Interviewer: What part of the target does this nanobody cover?

Designer: A largely hydrophobic patch on a glycosyltransferase family 2 protein from Escherichia, where exposed phenylalanines lie beside a strand whose backbone is open to hydrogen bonding. The structures and their effects on binding are all computed, with no experimental test.

Interviewer: Here is the target: MRKILIVCVDYKSATDTVKFVKNALSMHPLVHVILVLNSGCNGFNSDFFNLERLFVYDFNKNLGYMQGASEGIKAYLKSNDLPDWIVLSNTDITFSDNCFFERLSNDGRKNIIIAPNIISADGVHQNPFLKHRLTLKKLKFLIAVNSFKFTAVAYSYLAKLKTLIKANNKKKPSSPLEIYAPHGAFIIIGSLYFSKGENLDHPTFLYGEELFIAERAARLGMKVIYDDRYQVLHAEHITTSKMTSEFRAKTLKESLISFIKYYY

And the starting nanobody: EVQLVESGGGLVQPGGSLRLSCAASGGTFSSVLVGWFRQAPGKEREFVAAIATNSGNTAYADSVKGRFTISADNSKNTAYLQMNSLKPEDTAVYYCAKKGVNRPNDWGQGTLVTVSS

A model of the two together, with the target as the first chain:
Amino acid sequence: MRKILIVCVDYKSATDTVKFVKNALSMHPLVHVILVLNSGCNGFNSDFFNLERLFVYDFNKNLGYMQGASEGIKAYLKSNDLPDWIVLSNTDITFSDNCFFERLSNDGRKNIIIAPNIISADGVHQNPFLKHRLTLKKLKFLIAVNSFKFTAVAYSYLAKLKTLIKANNKKKPSSPLEIYAPHGAFIIIGSLYFSKGENLDHPTFLYGEELFIAERAARLGMKVIYDDRYQVLHAEHITTSKMTSEFRAKTLKESLISFIKYYY
Amino acid sequence: EVQLVESGGGLVQPGGSLRLSCAASGGTFSSVLVGWFRQAPGKEREFVAAIATNSGNTAYADSVKGRFTISADNSKNTAYLQMNSLKPEDTAVYYCAKKGVNRPNDWGQGTLVTVSS
């Protein structure tokens, strides 16, 4: 009921995972954590058995980020009440504001998704992520670009450069601000999403989760709100940095094809 | 609720073997981690071994590596601790615990292992 459930999926980053879980649980007594262990996690920390608000699941599959989170939430809800907020979080997130979860626990807007201010290691503000729904033309362009290694790498480099240039020329965006989709590193989901029957099932190992969540939320009349009263730090080095550029491009392409199939 | 019941403790000579069992009553294993802990008189409870029951991944305390083996049989809702080459310092009450249900009462009641000549 008055709970905040943080869901994270570990993937070959045991040190960051342990640090994240302990930090998150220390922030507020209303915080509960689901940790989903993917294949290759060798670090059983005996402290896990002493952390009372921690739930650990191993599904004996590398389900990918979003599907792992979805299975963890389903398992948790078999024996626990639906919390007010379900937060999908990377394990390389740091909380710098001691009031973060007290503020969230008192936020009555359980019919929205909150996109916090996410500050990367490079100083880039990762929200607002997508202010507007993507056109079919743009989605097909992104699919085409990610069909070849060289174009995918070149596009990724140019997008990073554009983001850095934008950061140097900055006006801060309005807050609160209605946007289309939140950045996937830290998504705060109001309980209405789940109480109305939605889930986080996802067709690919990585990528596109924010688009699927945005469309599912829209079908329920839920808005995505950028709100910079909520702020986190993001190290940006955990899951995707351990994968080839070819795998990332292929997975993104597959996610976008599936996204078009479901929502366009 | 699922309760854990330990069994298999007893008196054994140094160098001997015992096999401990941790059975879930009232249902199937729904947890992803089962751990064994032990507590000697006047000492804090210490970690011995753990297993992720679905994947079979294991972890051991340094003091028992190579001598103890943890396993699980999901069809029997039971985890096992095979203890070989037992030493007097292994004398303790052995507890199993399940992680995936966030409650202290997930500990079993314990089974006594005494290693003495």

Numbering runs sequentially along each chain, without an antibody scheme. How do they meet?

Designer: The binder's L33 in CDR1 rests on target F44, F49 and V56. CDR2 hydrogen-bonds to target D58, and K99 in CDR3 bonds to the backbone of target F48, L51 and L54.

Interviewer: What happens with A52G/N57Y in CDR2?

Designer: It comes out far ahead in the prediction and becomes the baseline. Binder N57 only grazes the target, whereas the tyrosine lies against target N38 and S39 and hydrogen-bonds to the N38 backbone. G52 gives up alanine's packing on target D58, while binder S31 and T53 gain backbone hydrogen bonds to that residue. Removing a methyl may let the loops settle closer, but the two mutations' effects can't be separated.

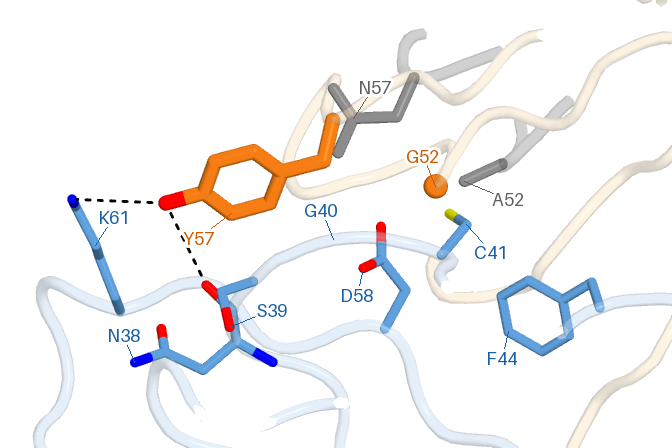
N57Y and A52G near target N38, S39 and D58, with old side chains gray, new ones orange and target residues blue. Dashes in these pictures mark polar contacts in a single prediction; some don't hold up in repeat predictions, and the text doesn't count them.

Interviewer: And L33F/R103K, in CDR1 and CDR3?

Designer: That falls far behind in the prediction, with no reliable binding pose. Binder L33 sits against target C41, F44 and F49, while R103 only brushes target F55. I suspect a rigid ring fits poorly in leucine's place, though neither mutation appears alone.

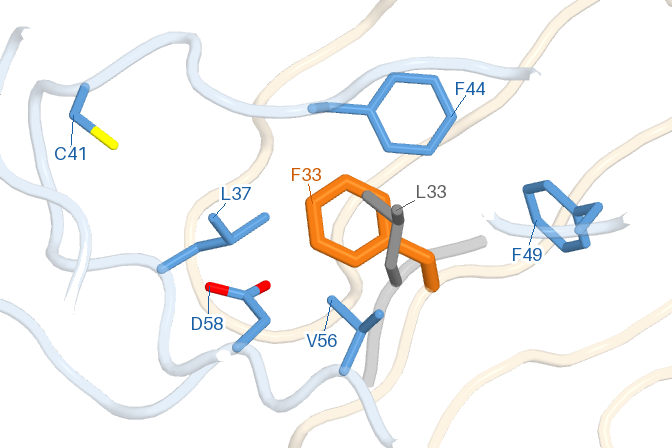
L33F beside target C41, F44 and F49.

Interviewer: What about K99H/R103S in CDR3?

Designer: The prediction puts it far behind. Lysine's amine can donate hydrogen bonds to the backbone carbonyls of target F49, L51 and L54. The shorter histidine bonds to F48 and L54 instead, and S103 makes no lasting contact. The binder shifts, and its V101 loses a backbone bond to target V56 and packing on target Y57. Histidine touches more aromatic residues, but apparently that doesn't compensate.

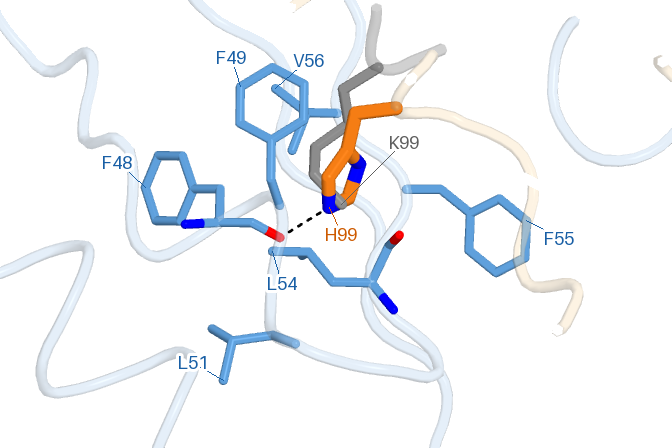
K99H among target F48, F49, L51 and L54.

Interviewer: How does N54S/N102S/R103P fare?

Designer: This variant comes out ahead in the prediction, so all three mutations join the baseline. In CDR3, binder N102 and R103 hardly touch the target. Now S102 hydrogen-bonds to target S79, and P103 nestles against target S79 and N80, perhaps also stiffening the loop. In CDR2, S54 keeps its backbone bond to target D58 but sheds asparagine's other contacts. The new CDR3 contacts plausibly explain the gain, although no variant isolates them.

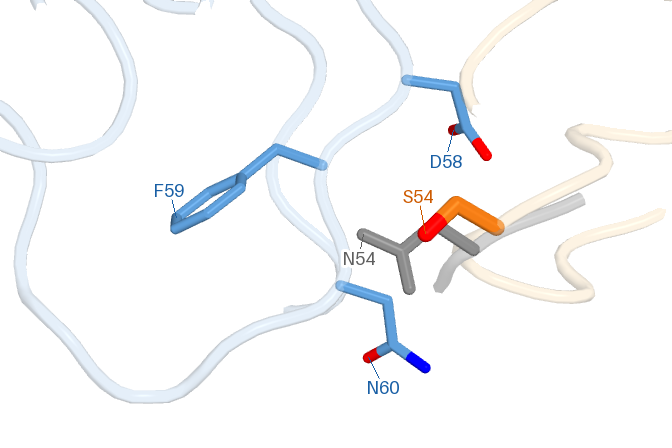
N54S next to target D58, F59 and N60.

Interviewer: Where does S31N/V101S/P104S land?

Designer: Behind the baseline in the prediction. Binder V101 lies against target F55, Y57, A75 and Y76, with backbone bonds to target V56 and N80. Serine retains only the Y57 contact, as might be expected of a small polar group in a hydrophobic spot. In CDR1, N31 trades target Y57 for F59, while S104 merely skims target E52. Binder S102 also loses its bond to target S79.

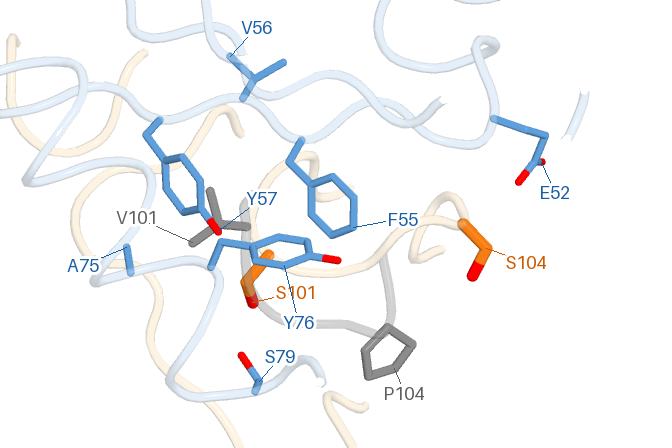
V101S and P104S with target E52, F55, Y57, A75 and Y76.

Interviewer: What does S31K/S54Y do?

Designer: It also ends up behind in the prediction. Binder K31 adds a hydrogen bond to target Y57, Y54 adds packing on target F59 and N60, and both keep their backbone bonds to target D58. Framework W107 loses touch with target F49, but the contacts don't clearly explain the decline.

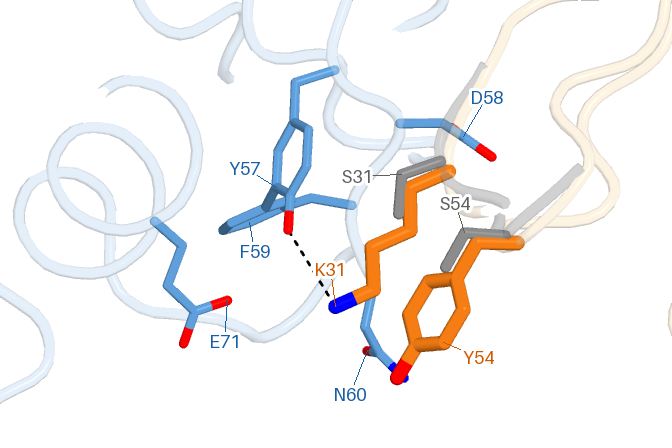
S31K and S54Y alongside target Y57, D58, F59 and N60.

Interviewer: And S54D/G56A in CDR2?

Designer: The prediction leaves it far behind, without a dependable pose. Binder S54 bonds through its backbone to target D58, so aspartate could bring like charges together. Binder G56 has no steady contact, but glycine may allow a turn that alanine strains. Either could be responsible.

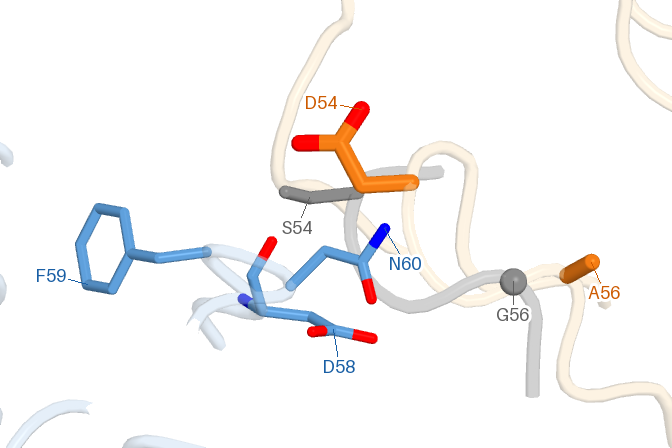
S54D and G56A near target D58, F59 and N60.

Interviewer: How about S55T/V101L?

Designer: It comes out behind in the prediction. In CDR2, T55 preserves serine's hydrogen bonds to target D58 and moves its packing from target S39 to N38 and D58. Binder L101 reaches target I34 but loses target F55 and its own backbone bonds to V56 and N80. The bond from binder S102 to target S79 goes too. Together with the serine variant, this suggests that position 101 needs valine's compact shape as well as its hydrophobicity.

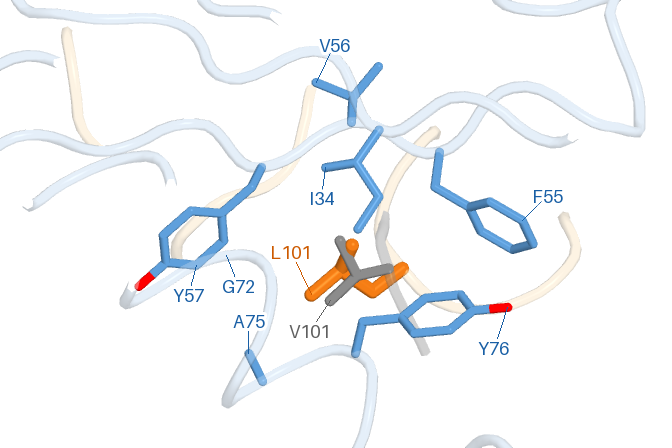
V101L among target I34, F55, Y57, A75 and Y76.

Interviewer: What comes of S31L/S54N/N105M?

Designer: This one trails far behind in the prediction, and no trustworthy pose emerges. Binder S31 packs against target Y57 and pairs backbones with target D58, an arrangement that a bulkier leucine might disturb. Binder N54 restores the starting residue, and M105 replaces an asparagine that scarcely meets target L54 and F55. The cause remains unclear.

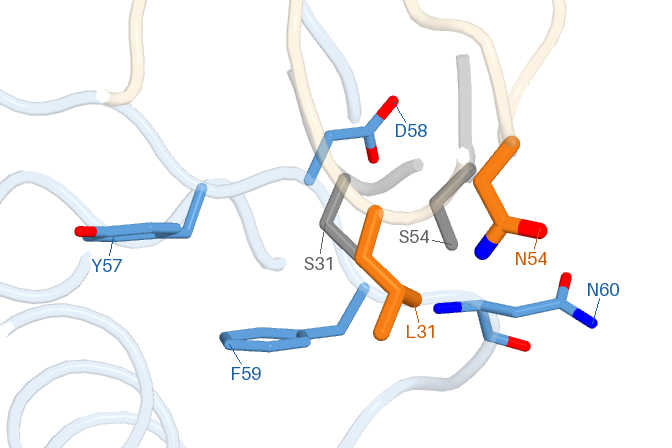
S54N and S31L beside target Y57, D58, F59 and N60.

Interviewer: And L33M/Y57H/A97F, one in each CDR?

Designer: Far behind in the prediction, with the binder repositioned. Its M33 keeps target L37, F49 and V56 but exchanges F44 for C41, and binder F47 and A50 lose target F44 as well. Binder Y57 only grazes target C41 in this baseline, while H57 touches target G40 and bonds to D58. Binder F97 meets target F49, as alanine already does. Uncovering target F44 may cost more than the new contacts return.

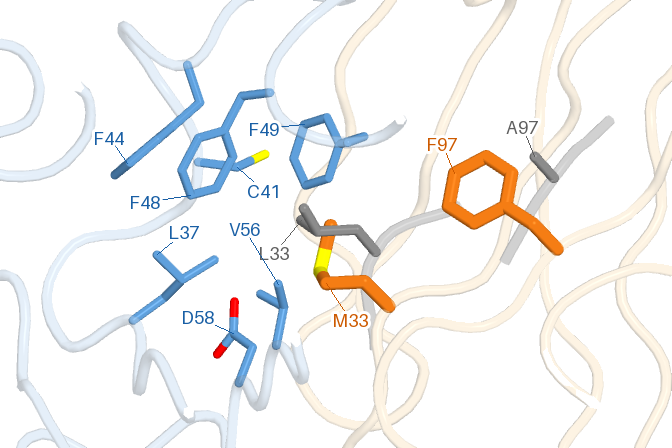
L33M and A97F with target L37, C41, F44 and F49.

Interviewer: What about V32I/K99Y?

Designer: The prediction places it far behind and offers no convincing pose. Binder V32, in CDR1, makes only glancing contact with target D58. K99 bonds to the backbone of target F48, L51 and L54, and tyrosine's stiff ring and hydroxyl probably cannot stand in for a flexible chain ending in a charged amine. I32 could contribute too.

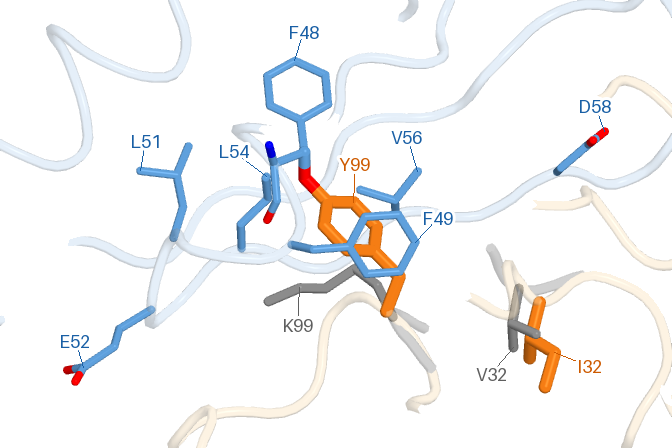
K99Y and V32I near target F48, L51, L54 and D58.

Interviewer: How does G35F/A97F/G100I compare?

Designer: It drops far behind in the prediction, with no settled pose. Binder G35 and A97 both face target F49, and G100 lightly touches target F55 and V56. All three are small, so I infer that the added bulk takes up room the target needs.

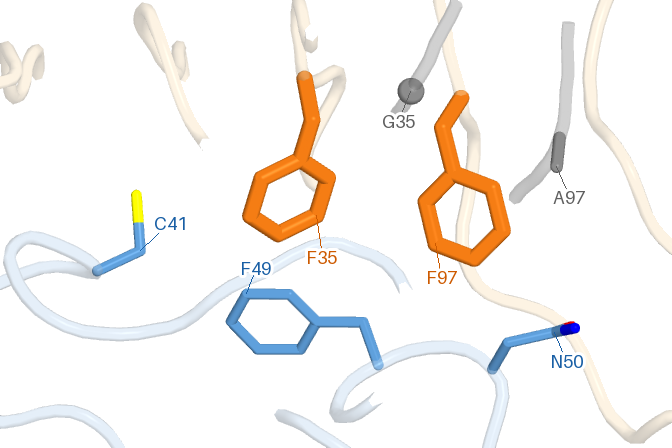
G35F and A97F by target C41, F49 and N50.

Interviewer: And G56N/Y57D/K99Y?

Designer: It comes out far behind in the prediction, also lacking a credible pose. Binder G56 and Y57 have little direct contact in the baseline, though replacing them could reshape CDR2 and put a negative charge near target D58. Losing K99's bonds to the target backbone is a likely factor, since the other variants that replace it also fare badly.

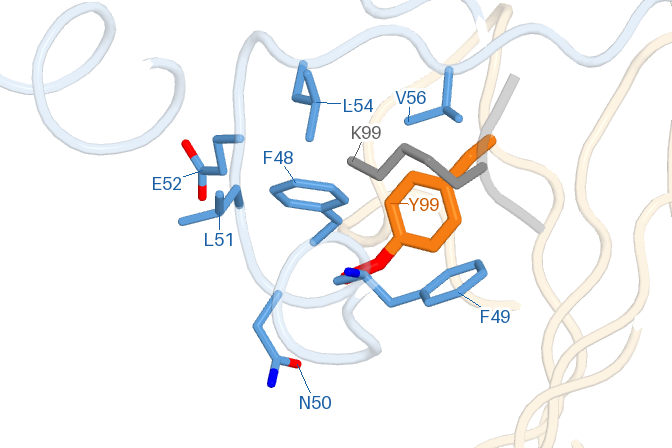
K99Y surrounded by target F48, F49, L51 and L54.

Interviewer: What happens with L33H/Y57L?

Designer: In the prediction it lands far behind, and its placement is uncertain. Binder L33 fits among target L37, F44, F49 and V56, where a polar histidine would probably be poorly accommodated. Binder L57 removes a tyrosine that only brushes target C41, but its share of the loss is unknown.

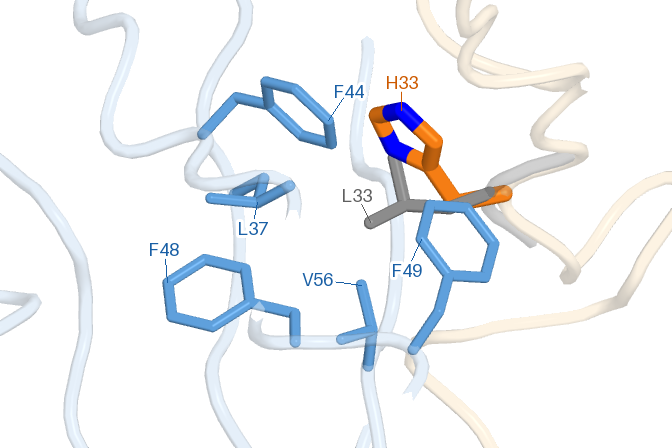
L33H, laid onto the earlier design's pose, with target L37, F44, F49 and V56.

Interviewer: Which design is best overall?

Designer: The one carrying A52G/N54S/N57Y/N102S/R103P, which comes out far ahead of the start in the prediction, with a confidently modeled interface.

Its sequence is: EVQLVESGGGLVQPGGSLRLSCAASGGTFSSVLVGWFRQAPGKEREFVAAIGTSSGYTAYADSVKGRFTISADNSKNTAYLQMNSLKPEDTAVYYCAKKGVSPPNDWGQGTLVTVSS

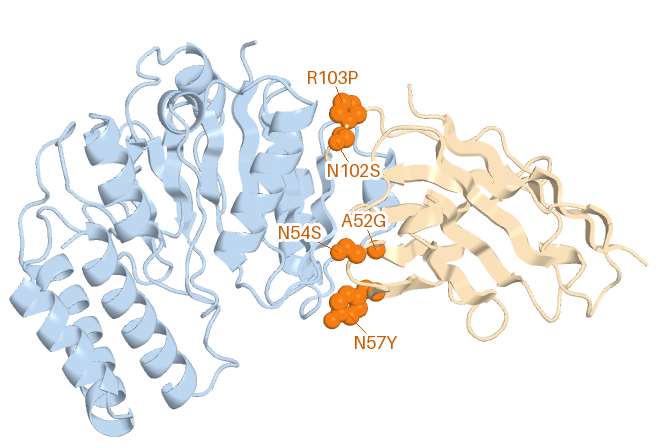
The final complex, with the target pale blue, the binder pale orange and side chains that differ from the start as orange spheres.

Interviewer: So what does this target want from a binder?

Designer: The predictions favor hydrophobic cover for target F44 and F49, supplied by binder L33, framework F37, F47 and W107, and small residues such as A50 and A97. They favor lysine at binder 99 to reach the target's backbone carbonyls, and valine at binder 101 against target F55, Y57, A75 and Y76. Around target D58, they favor small, uncharged binder residues at 31 and 52 to 55, with hydrogen bonds made mostly through the backbone. The leading design also has tyrosine at binder 57, and S102 and P103 beside target S79 and N80.

Because the mutations come in groups, these preferences are inferences. The predictions argue against replacing binder L33, K99 or V101, adding bulk opposite target F49, or placing acidic residues near target D58.